Side-chain swaps in a nanobody designed against a Mycobacteriaceae oxidoreductase

The target was an oxidoreductase from Mycobacteriaceae.

Target sequence: MLDEFDLARLGELPQIEITTPQSHGSPVQRGPSVRTVLDAAGAADIRSVRIEGSDPAQTLTAAELTDRVVLSFTKRDTVKLAAADLDRDRWVRDVQTVVVNP

Starting nanobody: QVQLQESGGGLVQAGGSLRLSCAASGGTISRYTMGWFRQAPGKEREFVAASSGRGLILYYADSVRGRFTISRDNAKNTVYLEMNSLKPEDTAVYYCAAPPYGGGITSRPSDYAFWGQGTQVTVSS

A model of the two together, with the target as the first chain:
């Protein structure tokens, strides 16, 4: 369960907006990119990240982790993993954990 | 101000396992980012793993990925490092650390303010 402090810190980071025609709701996703989150944490030597939440966990390689892969804010005070170049079955709702170099 | 004490180090053969513990006092670890670092003789202190204050980010150095796991037990105010498939290159003094209260996840030793005394891990071939 993502708590209020982690949401607040995510909201303070630079935000981007992407258009995702594959989404069921709003076609617009807004939030920090995963790269922005990891850069802010001081992460280096990233080989892959595993994103865990309410959908099956997704492991993205460094190459897949482009500047436009986002943790998108939802109306329910959660974030989801989303990207236009990522098939929707690889999106992860209600993200709880980001594991760097799993 | 938090005080940290590591335990669980020792001598182990290559391929073996150890679990390190870091007991905290003077503060509740559930609100602190917690990290593990290590230092081999003649080398600089090296990042191993960290867990953000509420667990959003778990972060491992590439050198330990797939082999080490960081975890917490809030009831015991303790953070753990489970080390599997140990290699001679893992031989080092292992340190538990925390940044100042409110500090975020980070791999940089200079961002950490509180350090334990260290526990020796020696991996023989």
């Amino acid at each position: 369960m993502l708590d209020e402090f982690d949401l607040a810190r995510l909201g303070e980071l630079p935000q981007i907006e992407i258009t995702t025609p594959q989404s069921h709701g709003s076609p617009v996703q807004r939030g920090p990119s995963v790269r922005t989150v990891l850069d802010a944490a001081g992460a280096a030597d990233i080989r892959s990240v595993r994103i865990e939440g309410s959908d099956p966990a997704q492991t993205l390689t460094a190459a897949e982790l482009t500047d436009r892969v986002v943790l998108s804010f939802t109306k329910r005070d959660t974030v989801k993993l989303a990207a236009a170049d990522l098939d929707r079955d690889r999106w992860v709702r209600d993200v709880q954990t980001v594991v760097v170099n799993p | 101000q938090v005080q940290l004490q590591e335990s669980g180090g020792g001598l182990v053969q290559a391929g073996g396992s150890l679990r390190l513990s870091c007991a905290a006092s003077g503060g509740t670890i559930s609100r602190y980012t917690m990290g593990w670092f290590r230092q081999a003789p003649g080398k600089e202190r090296e990042f191993v793993a960290a867990s953000s204050g509420r667990g959003l980010i778990l972060y491992y150095a590439d050198s330990v990925r797939g082999r080490f796991t960081i975890s917490r037990d809030n009831a015991k105010n303790t953070v753990y490092l489970e080390m599997n498939s140990l290699k001679p290159e893992d031989t080092a003094v292992y340190y538990c650390a925390a940044p100042p209260y409110g500090g975020g996840i980070t791999s940089r030793p200079s961002d950490y303010a509180f350090w334990g005394q260290g526990t020796q891990v020696t991996v023989s071939s």

Every structure and change in binding described here was predicted, not measured.

The first round made the swap Ile57→Ala in the nanobody's CDR2 (residues are numbered sequentially along each chain), and it was predicted to weaken binding greatly. Ile57 had only grazed target Val37, Ala41 and Val98, yet with alanine the nanobody could not be placed reliably. A large hydrophobic side chain may be needed to seat this segment. The starting design remained the reference, the best design so far and the basis for the next swap.

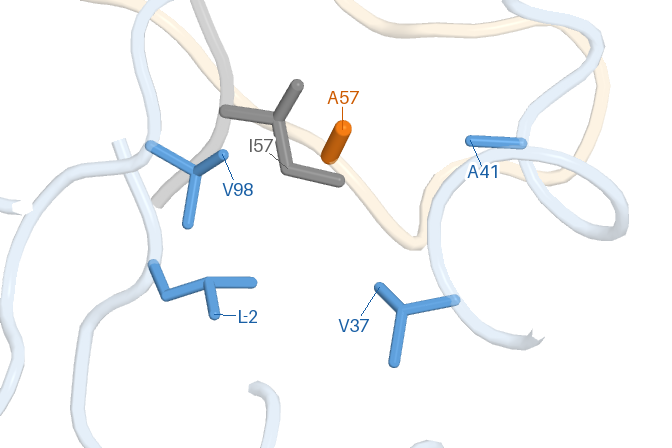
Ile57→Ala is shown with target Leu2, Val37, Ala41 and Val98, with the old side chain gray, the new one orange and target residues blue. The close-ups each come from a single predicted structure, whose polar contacts are dashed; the discussion ignores those that don't recur across predictions.

Tyr59→Ile, also in CDR2, gave a poorer predicted binder. The tyrosine had rested against target Ala43 and Val100 and hydrogen-bonded to the backbone of target Ala44. The variant's position on the target was too uncertain to show which contacts survived, and the swap was dropped.

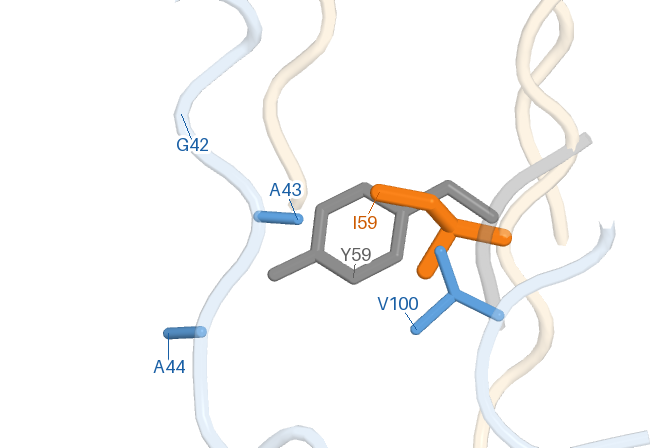
Tyr59→Ile is shown beside target Gly42, Ala43, Ala44 and Val100.

In round three, Tyr59→Glu was predicted to diminish binding. Glutamate still touched target Val100 but lost Ala43 and the bond to Ala44, and binder Tyr60 lost its backbone hydrogen bond with target Val100. Binder Ile57 gained packing with target Ala41 and Val98. A negative charge may be costly beside this largely nonpolar patch. Tyrosine stayed.

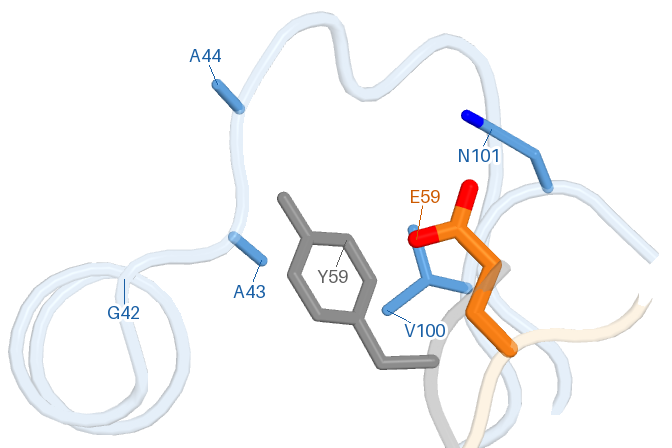
Tyr59→Glu appears with target Ala43, Ala44, Val100 and Asn101.

The CDR2 swap Leu58→Pro was predicted to destabilize the complex severely and was discarded. Leu58 had lain against Thr97 and Val99 of a target strand while its backbone hydrogen-bonded with Val98 and Val100, as neighboring strands do in a sheet. No dependable arrangement emerged for the variant. Proline lacks an amide hydrogen and restricts the backbone, so it probably broke this pairing.

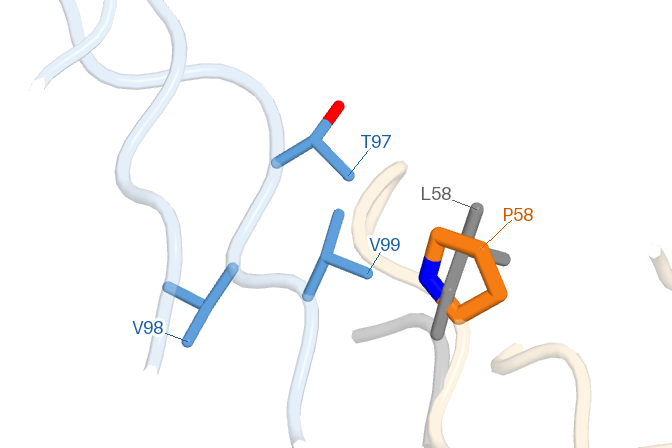
Leu58→Pro is laid onto the earlier design's pose, beside target Thr97, Val98 and Val99.

Arg54→Gln, in CDR2, left predicted binding about the same. Arginine had contacted target Asp3 and Asp6 and formed a salt bridge with Asp3. Glutamine kept only the Asp6 contact, while binder Ile57 gained one with target Val98. The salt bridge therefore seemed to contribute little on balance. The reference was unchanged.

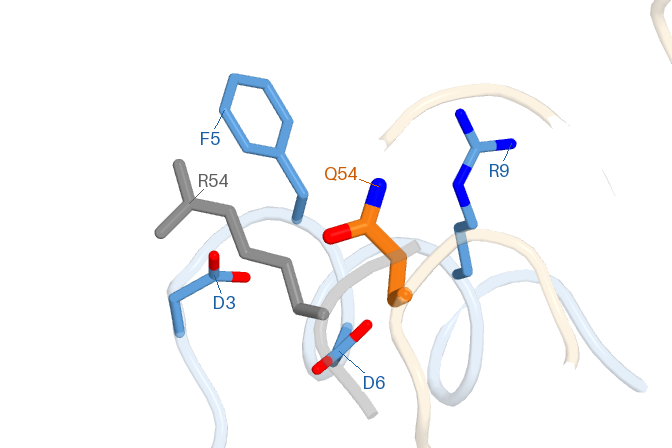
Arg54→Gln is drawn with target Asp3, Phe5, Asp6 and Arg9.

Round six tested Gly103→Tyr in CDR3, with no appreciable effect on predicted binding. Both residues merely brushed target Arg9, so the added ring found no real partner, and it was not carried forward.

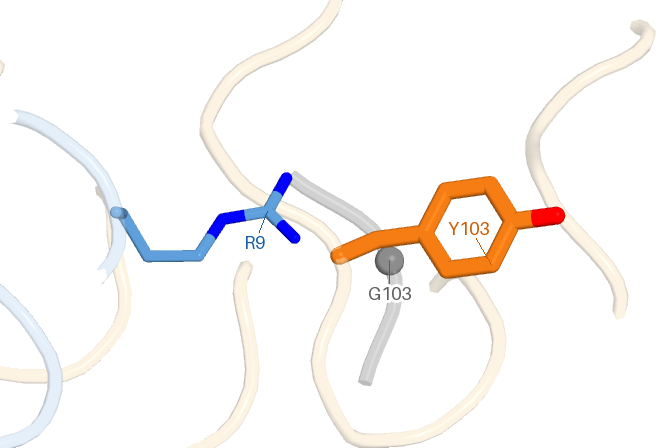
Gly103→Tyr is shown near target Arg9.

With Tyr59→Val, predicted binding was about level with the reference, which stood. Valine retained target Val100 but gave up Ala43 and the Ala44 hydrogen bond. Binder Arg31, Leu56 and Ile57 gained contacts with target Phe5, Thr97 and Ala41, respectively. These may have offset the losses, which also included the backbone bond between binder Tyr60 and target Val100.

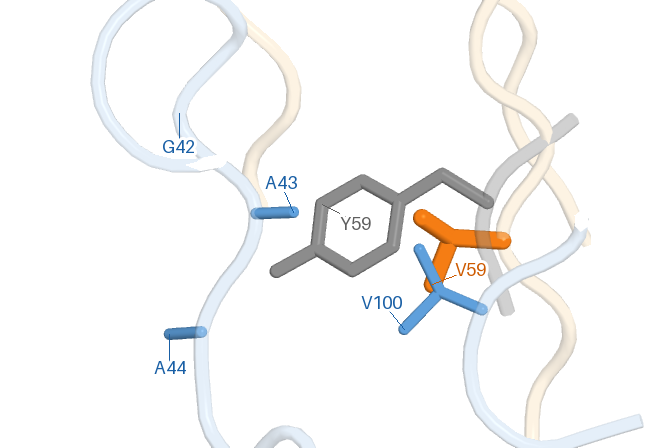
Tyr59→Val appears beside target Gly42, Ala43, Ala44 and Val100.

Arg108→Tyr, in CDR3, was predicted to weaken binding and was set aside. Arginine had been in marginal contact with target Gly42, tyrosine made no lasting contact, and binder Asp62 lost its packing against target Arg47. These small differences did not clearly explain the result.

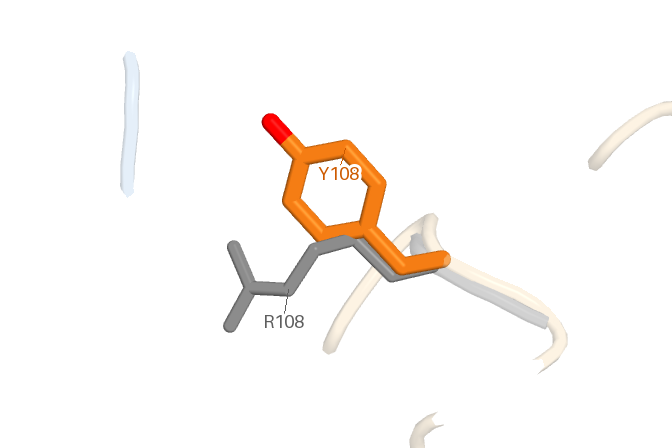
Arg108→Tyr is shown with the old binder laid onto the new pose and no target residue close enough to draw.

Round nine, Tyr59→Leu, produced a poorer predicted binder, and tyrosine was retained. Like valine, leucine kept target Val100 while losing Ala43 and the Ala44 bond, and the backbone bond from binder Tyr60 to target Val100 again disappeared. Binder Arg65 gained contacts with target Asn101 and Pro102. Hydrophobicity alone appeared insufficient at position 59, although the contacts did not settle why valine fared better.

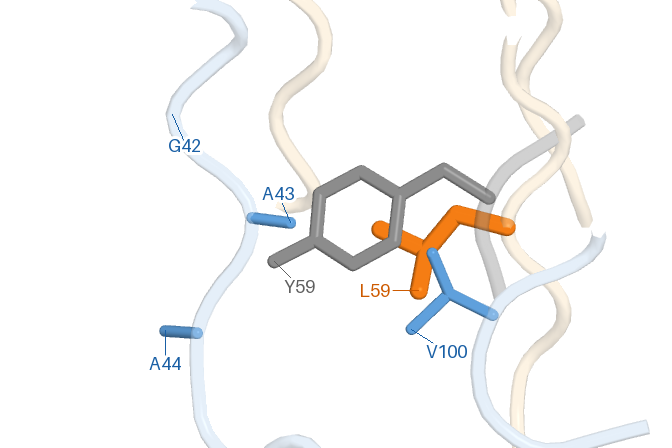
Tyr59→Leu is drawn with target Gly42, Ala43, Ala44 and Val100.

The CDR2 swap Leu56→Ser was predicted to strengthen binding greatly. Leucine had leaned on target Leu2. Serine preserved the backbone bond with target Val98, touched Phe5 and hydrogen-bonded to Glu4. Binder Ser52 and the backbone of binder Gly53 also formed hydrogen bonds to that glutamate, while binder Leu58 lost contact with target Thr97. The small polar side chain probably made room for the target's carboxylate to settle among several donors in the CDR2 loop, and supplied a donor itself. This design became the reference.

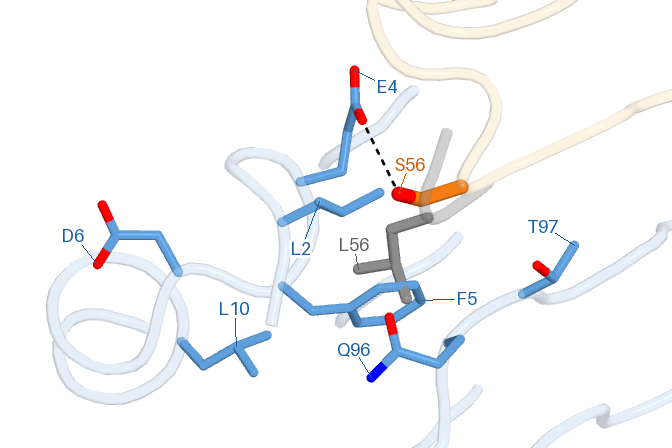
Leu56→Ser is shown with target Leu2, Glu4, Phe5, Gln96 and Thr97.

On the Ser56 reference, Gly104→Lys in CDR3 made little difference to predicted binding. Glycine had scarcely reached target Ala41, whereas lysine lay against Met1, Ala41 and Gly42. However, hydrogen bonds to target Glu4 from binder Ser52, Ser56 and the Arg54 backbone were lost. The gains and losses may have cancelled, and the swap was not kept.

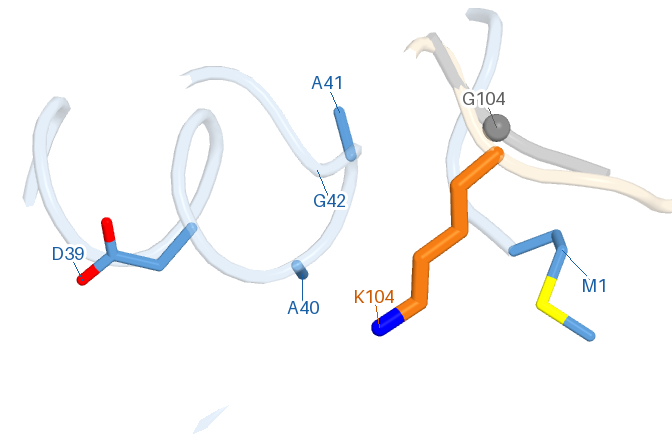
Gly104→Lys appears with target Met1, Asp39, Ala40, Ala41 and Gly42.

In round twelve, Arg31→Met in CDR1 was predicted to diminish binding, so arginine stayed. Neither residue held a consistent contact with the target, and a new hydrogen bond from binder Arg65 to target Ser48 did not explain the decline. One possibility is that the arginine offered longer-range attraction to the target's acidic N-terminal segment.

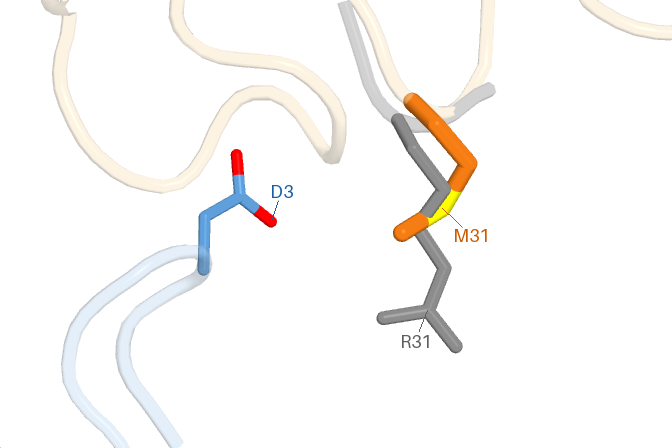
Arg31→Met is shown near target Asp3.

Tyr59→Gln gave a better predicted binder and joined Ser56 in the reference. Glutamine kept tyrosine's contacts with target Ala43 and Val100 and its hydrogen bond to the Ala44 backbone, giving up only the packing against Ala44. No other replacement tried here had been seen to preserve that bond. An amide can donate a hydrogen bond, unlike charged glutamate or an aliphatic group, and may have fitted more easily than the bulky ring. The earlier replacements had been made alongside binder Leu56, however, so the comparison was imperfect.

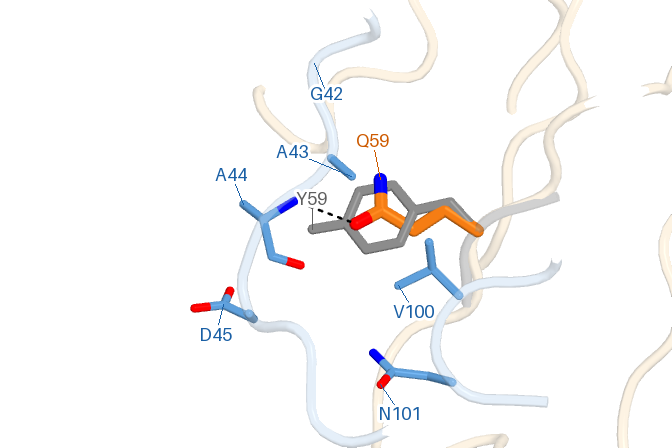
Tyr59→Gln is drawn with target Ala43, Ala44, Asp45, Val100 and Asn101.

The CDR3 swap Tyr101→Arg was predicted to boost binding and was carried into the reference. Neither side chain engaged the target steadily, and the only new contact was between binder Ile57 and target Glu4. The cause was thus unclear, although added positive charge might suit the acidic target, or the swap might have altered how CDR3 sat.

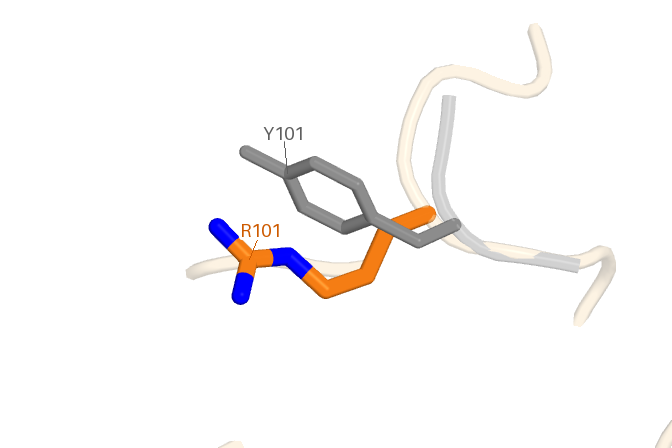
Tyr101→Arg is shown with no target residue near enough to be drawn.

Ser52→Asn, in CDR2, was predicted to destabilize the complex markedly and was rejected. Serine's hydrogen bond to target Glu4 vanished, and asparagine found no stable partner on the target. The backbones of binder Gly53 and Arg54 also let go of Glu4, and Arg54 returned to a salt bridge with target Asp3. Although polar, asparagine was probably too large for the snug arrangement around the glutamate.

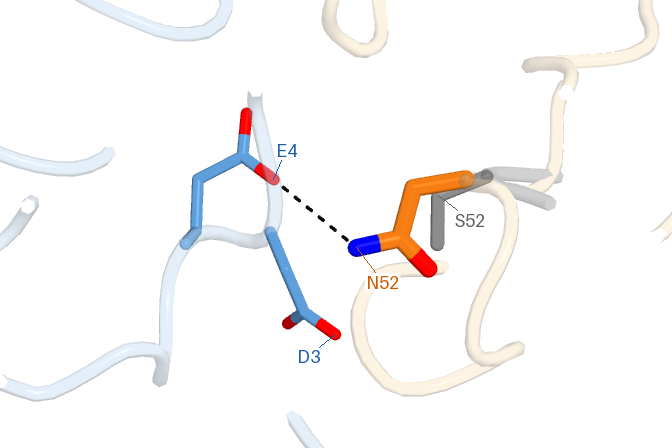
Ser52→Asn appears beside target Asp3 and Glu4.

Round sixteen, Ser56→Gly, yielded a far poorer predicted binder. In the reference, serine hydrogen-bonded to target Glu4 and the Phe5 backbone, and also nestled against Phe5. Glycine retained only the backbone pairing with target Val98, and binder Ser52 and Arg54 lost their bonds to Glu4 as well. This suggested that serine's advantage over leucine involved its hydroxyl as well as its small size, though glycine's flexibility may also have hurt. Ser56 was kept.

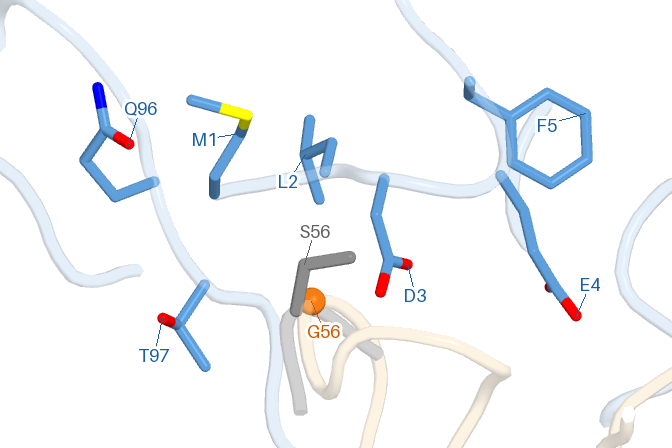
Ser56→Gly is shown with target Leu2, Asp3, Glu4, Phe5 and Thr97.

Ser52→Tyr was predicted to weaken binding sharply. Tyrosine exchanged the bond to target Glu4 for a hydrogen bond to Arg9 and contact with Ala41, and the nanobody shifted on the target. As with asparagine, binder Gly53 and Arg54 lost their backbone bonds to Glu4, and Arg54 paired with target Asp3. Both larger residues thus appeared to displace the glutamate, at a cost that new contacts did not repay. Serine remained.

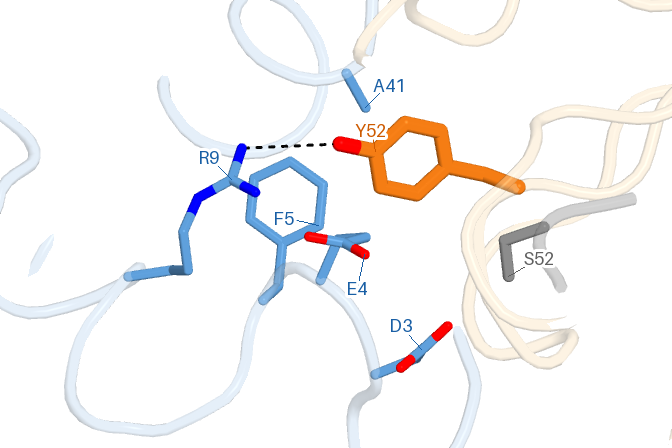
Ser52→Tyr is drawn with target Asp3, Glu4, Phe5, Arg9 and Ala41.

After Ile57→Met, the predicted stability of the complex was essentially unchanged. Methionine covered the same target residues as isoleucine, Leu2, Glu4, Phe5 and Ala41, and added Asp3, while binder Ile105 lost contact with target Ala43. Together with the earlier alanine result, this suggested that hydrophobic bulk mattered more here than exact shape. The reference kept isoleucine.

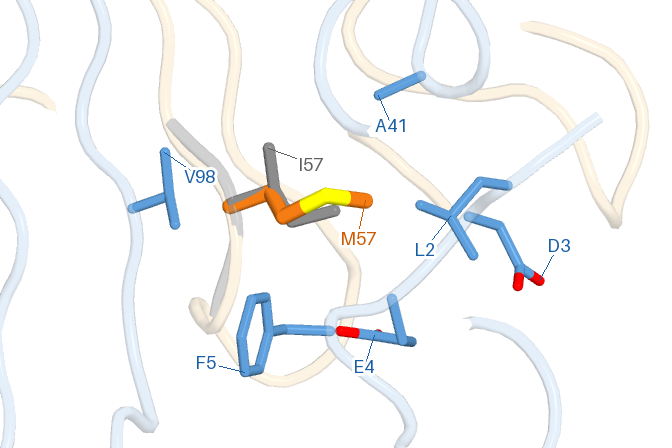
Ile57→Met appears with target Leu2, Asp3, Glu4, Phe5, Ala41 and Val98.

Gly102→Ala, in CDR3, was predicted to diminish binding greatly and was not adopted. Glycine had lightly touched target Met1 and Asp3, alanine grazed only Asp3, and binder Ile105 lost contact with target Ala43. These changes did not account for so large an effect. The loop may need a backbone conformation that glycine adopts more readily.

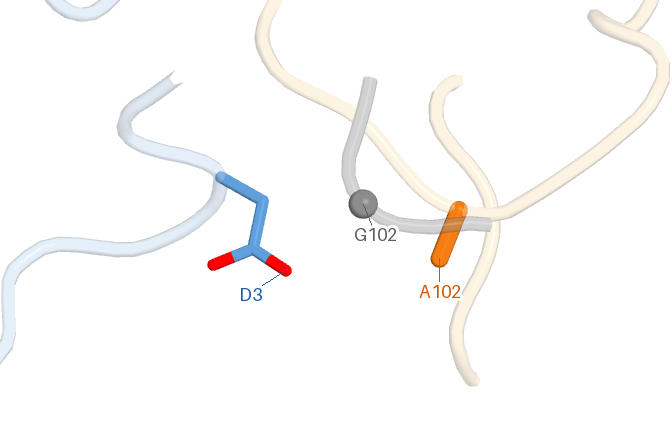
Gly102→Ala is shown near target Asp3.

The best design overall was the reference established in round fourteen, carrying Leu56→Ser/Tyr59→Gln/Tyr101→Arg. It was a far better predicted binder than the starting nanobody, and its interface was modelled with confidence.

Final nanobody: QVQLQESGGGLVQAGGSLRLSCAASGGTISRYTMGWFRQAPGKEREFVAASSGRGSILQYADSVRGRFTISRDNAKNTVYLEMNSLKPEDTAVYYCAAPPRGGGITSRPSDYAFWGQGTQVTVSS

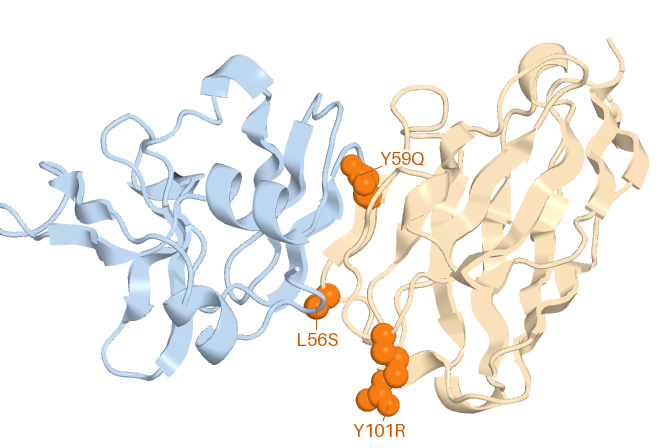
The whole final complex is shown with the target pale blue, the binder pale orange and the side chains that differ from the start as orange spheres.

Against this target, the predictions favored a binder that paired its backbone with the target's C-terminal strand and surrounded target Glu4 with hydrogen-bond donors. Binder Ser56, Leu58 and Tyr60 supplied the pairing with target Val98 and Val100. The hydroxyls of binder Ser52 and Ser56 and the backbones of Gly53 and Arg54 held the glutamate, and serine was the preferred residue of those tried at both 52 and 56. Position 57 suited a sizeable hydrophobic side chain, isoleucine or methionine, against target Leu2, Phe5 and Ala41. Position 59 did best with glutamine, which touched target Ala43 and Val100 while bonding to the Ala44 backbone. Binder Asp62 formed a salt bridge with target Arg47, and binder Ile105 lay against target Ala41 and Ala43, but neither was varied.

The predictions also favored arginine at binder positions 31, 101 and 108, despite little or no direct contact and with only one alternative compared at each. They disfavored proline at 58, alanine at 57 or in place of Gly102, larger residues at 52, leucine or glycine at 56, and glutamate, isoleucine or leucine at 59. Extra contacts brought no predicted gain when they came at the expense of the hydrogen bonds around target Glu4.